# Designing an antibody Fv against Dyella rubredoxin

Target, rubredoxin from Dyella (possibly one domain of it): MTPACADGVLCTCCGRLYEASKGCPSIGIPAGTPWEDIPMNWRCPDCGAGRSSFESVEVIYQKAYCVLAEF

Starting antibody Fv: VH: QVHLVQSGSELKKPGASVKVSCKASGYLSEDSTMKWVRQAPGQGLEWMGWIFIKFAIPAYAQGFTGRFVFSLDTSVDTAFLEISSLKTEDTGIYYCATLVEVEPPGKPGKYEKVEVWGRGTLVTVSS VL: QSVLTQPPSASGTPGQSVNISCSGSSSNIGSKPVYWYQQLPGTAPKLLIYRDNERPSGVPDRFSGSKSDTSASLAISGLRSEDEADYYCATTDSSDYSWLFGGGTKLTVL

The predicted pose of the binder on its target:
């Protein structure tokens, strides 16, 4: 099932989920902060990857669906 | 403290199916993945992909996009790997791994993430 | 085709230091976090290093990681016989969003 209101992004290096509703308060990102407002120098709290390594949940889902549809 | 318990060894013939389970003995971190890794006999580690725990969305590495299915049953904190149309080259050990949160000794309320691995499930495919 | 290259073997004597190299490219080691795993004979892999150079709790500080440009290195100081294992580097690759393990290095402690 495709998530109806997926607003999260996933670290493609370690799989860490960022959700705006939760933020990342331990490193100064309050709950409610949209992904587009995250500072460009922010790094994944789990693995240290930069913002460019994150991909939306919807894109990850679509890639999984397209691969399955080819078979 | 927290560990992953994988199902026992499987002996199968080519063309059969197998379903490997991986049960967490503690909390799974919803903001992380369950990873799957294969190791053929005498060979190195090979990423198969992962399943994102909160949404149960699988992502498969190249080469694992057909006969391999990752799934979750979060009511029992268990991940599954199903392999259909088994081939002899599927013989190997299949590991699950995930991040769990632990409270370090002497630091109450300060959680850190630790990566834990299951012991592996040997799947042997032989005619 | 993205590949992480490790020497197939390394050796040292107890008390010495050893470095295990991992060569990649700008699309993986050069821009993505590097992990190191230890696999003792007959056991599951264990994470030794993440974020290029950080140790999980419980990993002794004689294990250290570093990287420069497109290469990473695992240093093991004060070798002990229990360090005899296979060691794998790992990272992701931005060019095709793939996950990579190096081929592994068998460390022998003589």
């Amino acid at each position: 099932m495709t998530p109806a209101c997926a607003d999260g992004v996933l670290c493609t290096c370690c799989g860490r989920l960022y959700e705006a509703s939760k933020g990342c308060p331990s490193i100064g990102i309050p709950a409610g902060t949209p992904w587009e407002d995250i500072p460009m120098n922010w790094r994944c709290p789990d693995c240290g990857a930069g913002r460019s390594s994150f991909e939306s949940v919807e894109v990850i889902y679509q890639k999984a669906y397209c691969v399955l549809a080819e078979f | 403290q927290v560990h992953l318990v994988q199902s026992g060894s499987e002996l199968k013939k080519p063309g059969a199916s197998v379903k490997v389970s991986c049960k967490a003995s503690g909390y799974l971190s919803e903001d992380s993945t369950m990873k799957w890794v294969r190791q053929a006999p005498g060979q190195g580690l090979e990423w198969m992909g992962w399943i994102f725990i909160k949404f149960a969305i699988p992502a498969y590495a190249q080469g694992f996009t057909g006969r391999f299915v990752f799934s979750l049953d979060t009511s029992v904190d268990t991940a599954f790997l199903e392999i259909s149309s088994l081939k002899t080259e599927d013989t190997g050990i299949y590991y699950c791994a995930t991040l769990v949160e632990v409270e370090p000794p002497g630091k109450p309320g300060k959680y850190e993430k630790v990566e834990v691995w299951g012991r592996g499930t040997l799947v042997t495919v032989s005619s | 085709q993205s590949v992480l290259t490790q020497p197939p073997s390394a050796s040292g004597t107890p008390g010495q230091s050893v470095n295990i190299s991992c060569s990649g490219s700008s699309s993986n080691i050069g821009s993505k976090p590097v992990y190191w795993y230890q696999q003792l004979p007959g056991t599951a892999p264990k994470l030794l290093i993440y974020r290029d150079n950080e140790r999980p709790s419980g990993v002794p500080d004689r294990f250290s990681g570093s990287k420069s440009d497109t290469s990473a290195s695992l240093a093991i100081s004060g070798l002990r016989s229990e360090d005899e294992a296979d060691y794998y580097c790992a990272t992701t690759d931005s060019s095709d969003y793939s996950w990579l393990f190096g081929g592994g290095t068998k460390l022998t402690v003589l």

The site centres on two cysteine-rich target loops, T12–G15 and C44–G50, flanked by charged R16 and D46 and by a hydrophobic patch of L10, L17, V57 and I60. Numbering runs sequentially along each chain, and residues belong to the target unless marked heavy-chain or light-chain.

Every structure here, and every gain, loss or tie, is a computed estimate and not a measurement. Each variant is built on the running best and compared with it.

## Heavy-chain L99K

Problem: Would you expect heavy-chain L99K, in CDR-H3, to destabilise the complex?

Solution: No, the complex is likely stabilised. The leucine only grazes D46, while the lysine lightly touches both D46 and C14. Light-chain R51 also gains a hydrogen bond to the C44 backbone. A positive charge plausibly suits the acidic D46, although no salt bridge appears in this model. The replacement is carried forward.

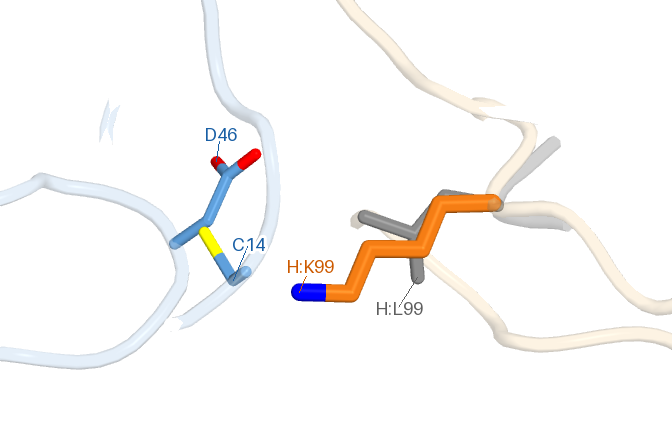
Heavy-chain L99K beside C14 and D46, with the old side chain gray, the new one orange and target residues blue. Each close-up shows one of several predicted models, with close polar atoms joined by dashes; the discussion ignores those that don't recur across predictions.

## Light-chain T92L

Problem: Does light-chain T92L, in CDR-L3, leave binding intact?

Solution: No, predicted binding is severely impaired. The threonine rests against C13, and with leucine the antibody cannot be placed reliably. The larger side chain may not fit among its present neighbours, but the contacts do not establish a cause.

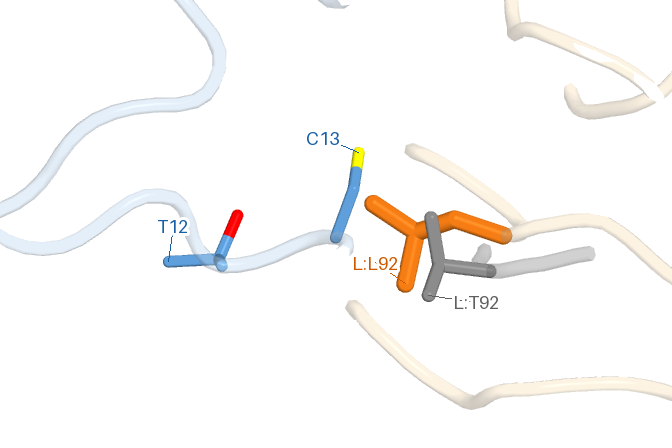
Light-chain T92L near T12 and C13.

## Heavy-chain F55Y and I57K, light-chain Y97F

Problem: Do heavy-chain F55Y and I57K, with light-chain Y97F, compromise recognition of the target?

Solution: Yes, predicted recognition is compromised, and the binding mode becomes uncertain. In CDR-H2, heavy-chain F55 covers P3, L17 and V57, and heavy-chain I57 meets I60 and Y61. Light-chain Y97 touches T12 and K63. Adding a hydroxyl and a charge to hydrophobic contacts could be costly, though no replacement is tested alone.

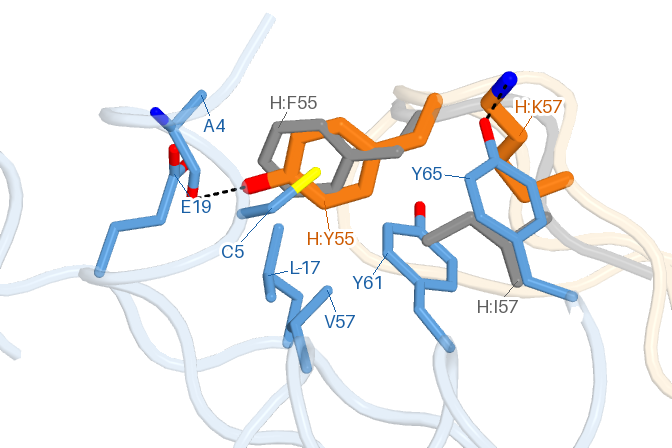
Heavy-chain F55Y and I57K, with target residues including L17, V57 and Y61.

## Heavy-chain D31Y and S32G, light-chain R51N

Problem: Would you expect heavy-chain D31Y and S32G, plus light-chain R51N, to destabilise the complex?

Solution: Yes, it is likely greatly destabilised, with no dependable model. Heavy-chain D31 forms a salt bridge with R16, heavy-chain S32 brushes G15, and light-chain R51 hydrogen-bonds to the backbone of C44, P45 and D46. Tyrosine lacks the charge and asparagine the reach, while glycine adds flexibility. Any of these may contribute.

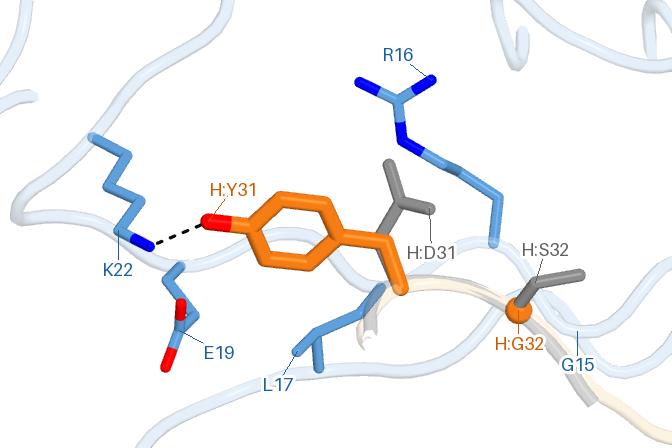
Heavy-chain D31Y and S32G near G15, R16 and L17.

## Heavy-chain D31L and F52L

Problem: Do heavy-chain D31L and F52L leave binding intact?

Solution: No, binding is predicted to weaken, and the docking is unresolved. One leucine gives up the charge that pairs with R16. The other replaces a ring lying against L10, G15 and I60, a surface that it may cover less well despite being hydrophobic. The two effects cannot be separated.

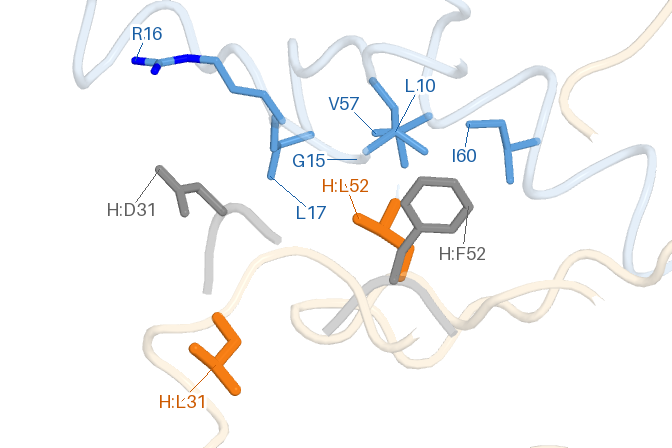
Heavy-chain F52L and D31L near L10, G15, R16 and I60.

## Heavy-chain F52P and K113L

Problem: Do heavy-chain F52P and K113L compromise recognition?

Solution: Yes, modelled recognition suffers badly, and no trustworthy arrangement emerges. Proline removes the ring from L10, G15 and I60 and constrains the CDR-H2 backbone. In CDR-H3, leucine cannot maintain the salt bridge from heavy-chain K113 to D46. Either loss could matter.

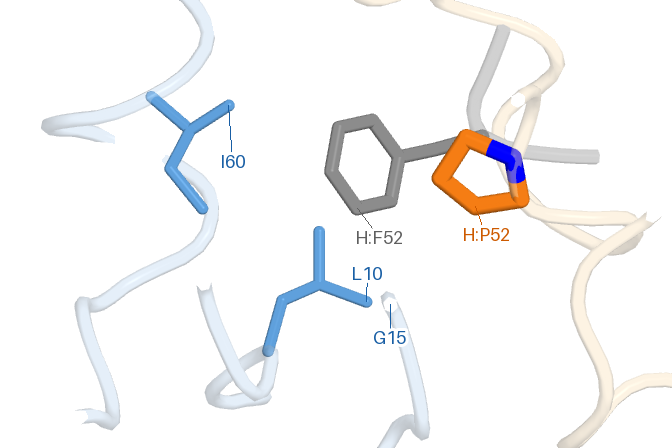
Heavy-chain F52P beside L10, G15 and I60.

## Light-chain K32W and Y97Q

Problem: Would you expect light-chain K32W and Y97Q to destabilise the complex?

Solution: Yes, a large destabilisation is predicted, leaving the antibody's position in doubt. Light-chain K32 touches C13 and hydrogen-bonds to S53, while light-chain Y97 lies against T12 and K63. A rigid tryptophan may crowd the first spot, and glutamine removes a ring from the second, but neither is isolated.

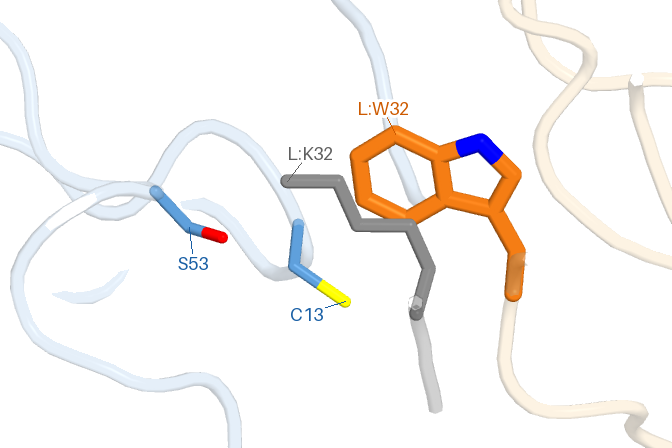
Light-chain K32W near C13 and S53.

## Heavy-chain K54L and light-chain R51N

Problem: Do heavy-chain K54L and light-chain R51N leave binding intact?

Solution: No, expected binding is impaired, without a reliable structure to inspect. Heavy-chain K54 leans on L17 and pairs with E19, which leucine cannot do electrostatically. Asparagine probably falls short of the C44–D46 backbone that light-chain R51 reaches. Both variants containing light-chain R51N lose ground, which is suggestive without proving it responsible.

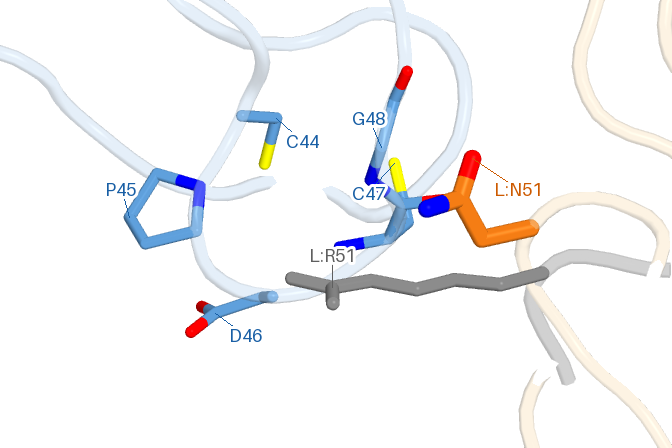
Light-chain R51N beside the loop from C44 to G48.

## Heavy-chain F55K and light-chain T92Y

Problem: Do heavy-chain F55K and light-chain T92Y compromise recognition?

Solution: Yes, predicted recognition falls sharply, and the complex cannot be modelled with confidence. Lysine brings a charge to the hydrophobic P3, L17 and V57, while tyrosine puts a large ring where threonine meets C13. Both are plausible liabilities.

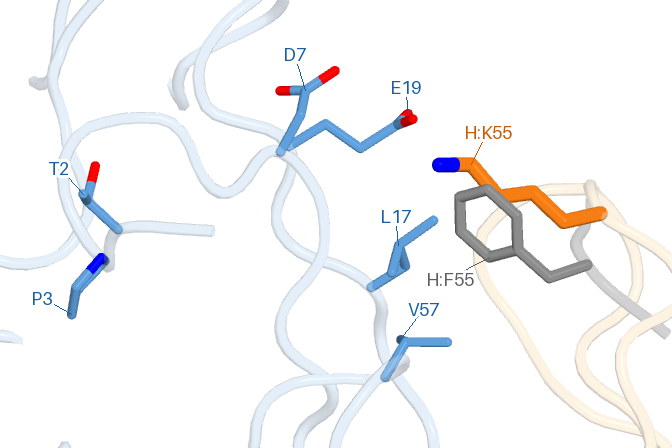
Heavy-chain F55K, with target residues including P3, L17 and V57.

## Heavy-chain K113S

Problem: Would you expect heavy-chain K113S to destabilise the complex?

Solution: Yes, the complex is likely destabilised. The lysine forms a salt bridge with D46, whereas serine scarcely reaches it. Heavy-chain D31 also loses its pairing with R16 and ends up near the like-charged E19. This single replacement suggests that the lysine's attraction to D46 outweighs any repulsion from nearby R16.

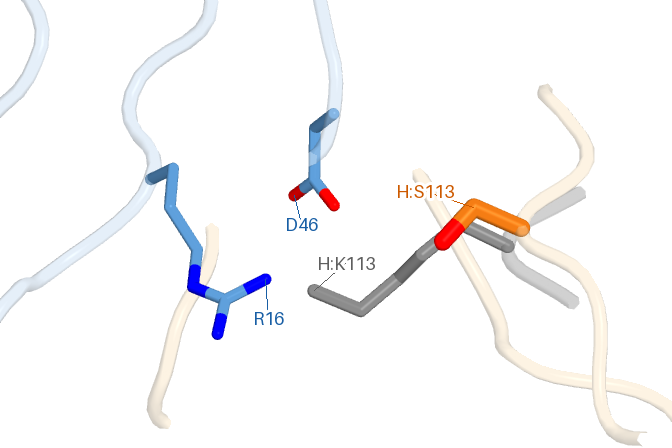
Heavy-chain K113S near R16 and D46.

## Heavy-chain T33L

Problem: Does heavy-chain T33L, in CDR-H1, leave binding intact?

Solution: Yes, and predicted binding improves. Threonine contacts only G15, while leucine spans T12, C14 and G15 and makes a backbone hydrogen bond with C14. Heavy-chain S32 and K35 gain hydrogen bonds to the backbone of G15 and C13, respectively. A closer fit to this loop appears to outweigh heavy-chain D31 losing its bonds to R16 and L17. This variant becomes the running best.

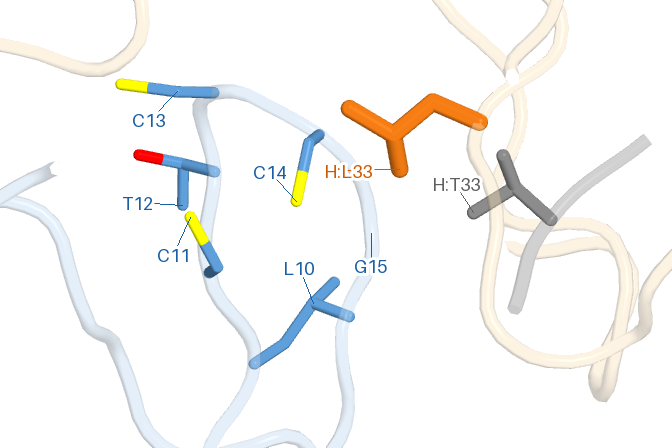
Heavy-chain T33L against T12, C13, C14 and G15.

## Heavy-chain F52Q and K54E

Problem: Do heavy-chain F52Q and K54E compromise recognition?

Solution: Yes, recognition is predicted to be far poorer. The phenylalanine now touches L10 and L17, but glutamine keeps only L10. Glutamate retains just a trace of the lysine's contact with L17, and heavy-chain K99 loses close contact with C14 and D46. Thinner coverage of the hydrophobic patch is a reasonable explanation, shared between the replacements in unknown proportion.

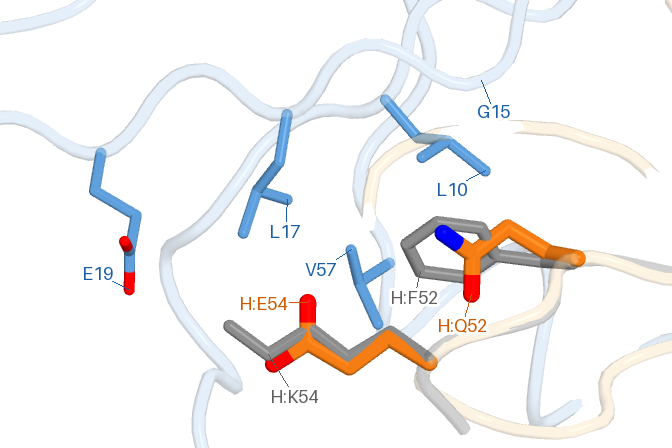
Heavy-chain F52Q and K54E near L10, L17 and E19.

## Heavy-chain L33F, light-chain R51Y and Y97P

Problem: Would you expect heavy-chain L33F, with light-chain R51Y and Y97P, to destabilise the complex?

Solution: Yes, computed stability drops steeply, and no convincing placement is found. Phenylalanine may be too bulky for the leucine's seat on T12, C14 and G15. Tyrosine is unlikely to reproduce the arginine's hydrogen bonds to the C44 and P45 backbone. Proline removes an aromatic side chain from E55, I60 and K63. No single cause can be assigned.

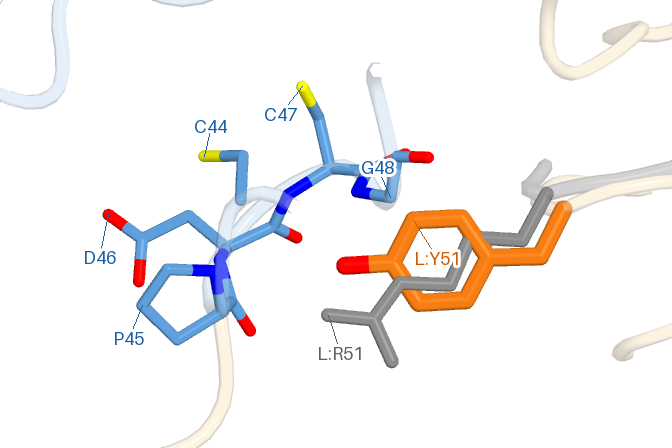
Light-chain R51Y beside C44 to G48, with the variant overlaid on the earlier design's pose.

## Light-chain Y35L, Y50N and T92S

Problem: Do light-chain Y35L, Y50N and T92S leave binding intact?

Solution: No, predicted binding is much weaker. Light-chain Y35 hydrogen-bonds to the C47 backbone and the framework residue light-chain Y50 skims D46, but neither successor holds a consistent contact. Serine only grazes C13, where threonine sits closely. Heavy-chain K99 also loses its salt bridge to D46, so shrinking these side chains together may loosen the hold on both cysteine loops.

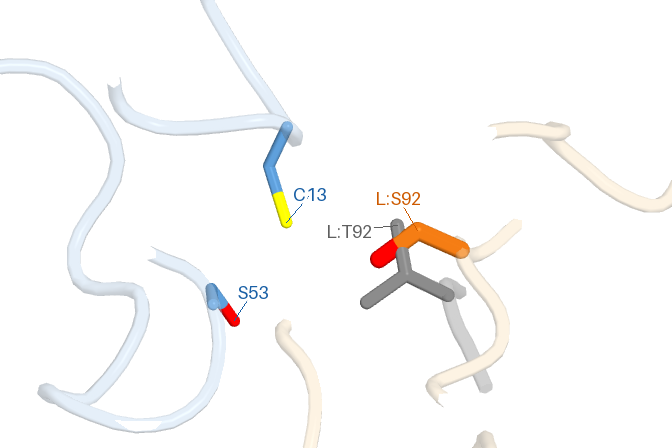
Light-chain T92S near C13 and S53.

## Heavy-chain S32N and light-chain Y97H

Problem: Do heavy-chain S32N and light-chain Y97H compromise recognition?

Solution: No, modelled recognition improves. Asparagine keeps the serine's backbone hydrogen bond with G15. Histidine trades the tyrosine's contacts with E55, I60 and K63 for T12 and S53, small polar residues that may suit its compact polar ring. The gain comes despite light-chain R51 losing its bonds to C44 and P45. Both replacements are carried forward, with the credit undivided.

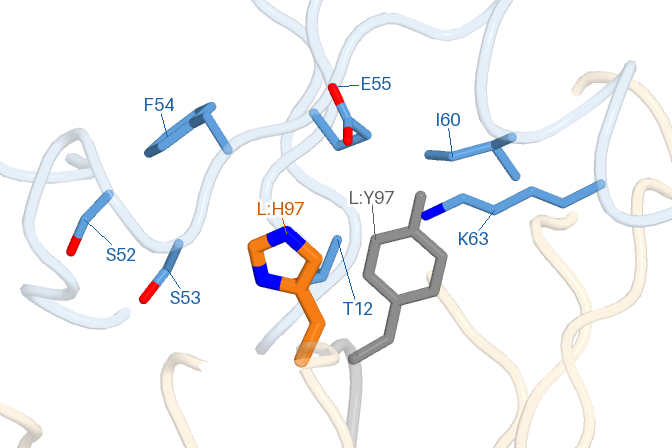
Light-chain Y97H, with target residues including T12, S53, E55 and K63.

## Heavy-chain W50Q, light-chain K32N and T92L

Problem: Would you expect heavy-chain W50Q, with light-chain K32N and T92L, to destabilise the complex?

Solution: No, the complex is likely stabilised. Glutamine exchanges the tryptophan's contacts with L10, T12 and I60 for a hydrogen bond to the T12 backbone, and heavy-chain F52 gains T12, G15 and I60. Asparagine bonds to the G50 backbone, where lysine bonds to S52 and S53. Leucine settles against T12, C13 and S53, turning the threonine's faint contacts into close ones.

Light-chain T92L alone is strongly unfavourable in the earlier background, so its changed neighbours may now make room for it. All three replacements enter the running best.

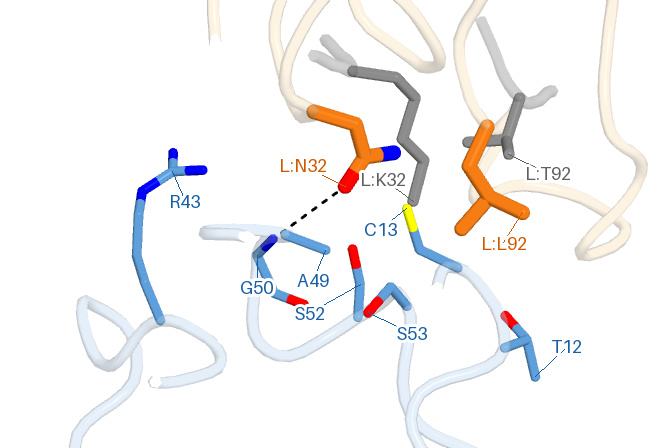
Light-chain K32N and T92L near T12, C13, G50 and S53.

## Light-chain Y35N

Problem: Does light-chain Y35N leave binding intact?

Solution: Yes, predicted binding is essentially untouched. The tyrosine now only brushes C13 and C47, and asparagine makes no lasting contact, so there seems little to lose. The running best keeps its tyrosine.

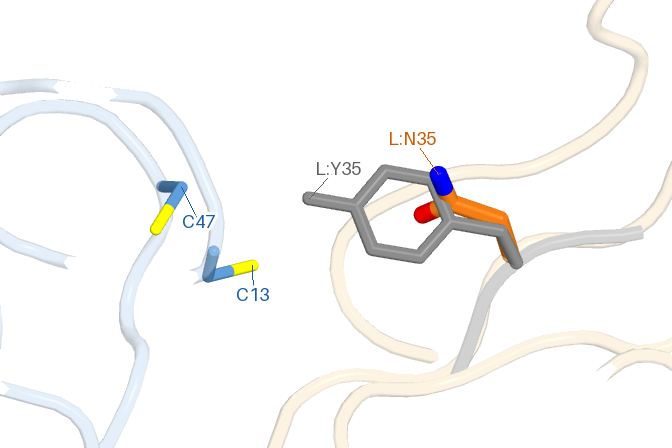
Light-chain Y35N near C13 and C47.

## Heavy-chain N32A

Problem: Does heavy-chain N32A compromise recognition?

Solution: No, predicted recognition is about the same. Alanine loses the backbone bond with G15 and just touches C14 and G15. Heavy-chain K99 loses its hydrogen bond to C14, but heavy-chain D31, L33 and K35 gain bonds to the target backbone, perhaps compensating. The asparagine stays, although light-chain Y97H now looks the likelier source of their joint gain.

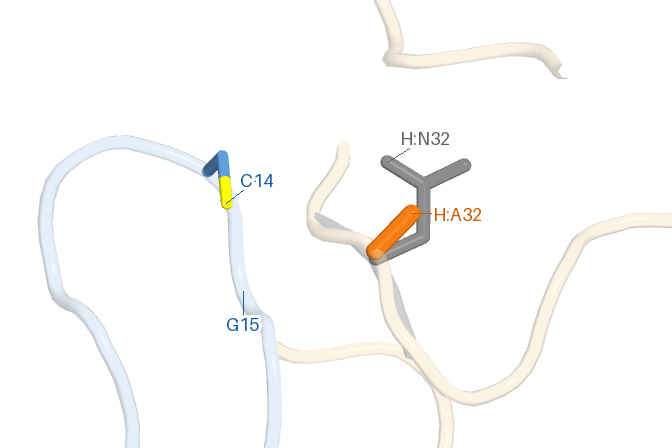
Heavy-chain N32A beside C14 and G15.

## The overall best design

The best design carries heavy-chain S32N, T33L, W50Q and L99K, with light-chain K32N, T92L and Y97H. It is predicted to bind far better than the start, and its interface is modelled with confidence.

Final sequence: VH: QVHLVQSGSELKKPGASVKVSCKASGYLSEDNLMKWVRQAPGQGLEWMGQIFIKFAIPAYAQGFTGRFVFSLDTSVDTAFLEISSLKTEDTGIYYCATKVEVEPPGKPGKYEKVEVWGRGTLVTVSS VL: QSVLTQPPSASGTPGQSVNISCSGSSSNIGSNPVYWYQQLPGTAPKLLIYRDNERPSGVPDRFSGSKSDTSASLAISGLRSEDEADYYCATLDSSDHSWLFGGGTKLTVL

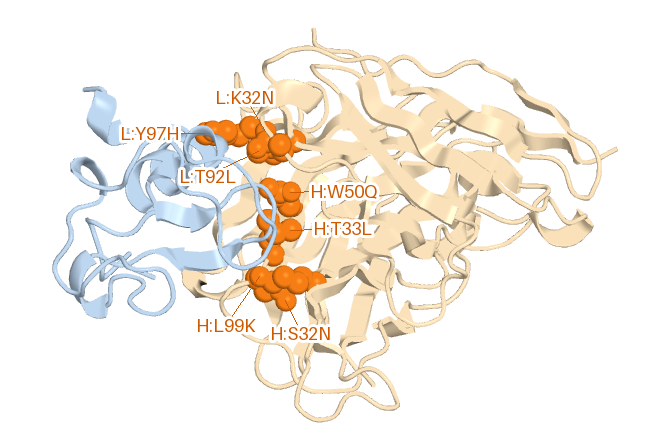
The whole final complex, with the target pale blue, the binder pale orange and side chains that differ from the start as orange spheres.

## What this target wants

The predictions favor positive charge at D46, supplied by lysines at heavy-chain 99 and 113. Along the T12–G15 loop they favor leucine at heavy-chain 33, supported by hydrogen bonds to the target backbone from heavy-chain Q50 and N32. The favored models also cover the hydrophobic patch with heavy-chain F52, F55 and I57, and pair heavy-chain D31 with R16, although that salt bridge comes and goes.

Light-chain R51 reaches the backbone around D46, while compact polar light-chain N32 and H97 meet G50 and the S52–S53 stretch. Leucine at light-chain 92 is favored only in the company of other replacements. The side chains at heavy-chain 32 and light-chain 35 appear to matter little in the finished interface.

The predictions argue against shortening heavy-chain K113 to serine. Less directly, since the evidence comes from combined replacements, they discourage polar or charged side chains on the hydrophobic patch, loss of light-chain R51, prolines at contact positions and new bulky rings against the cysteine loops.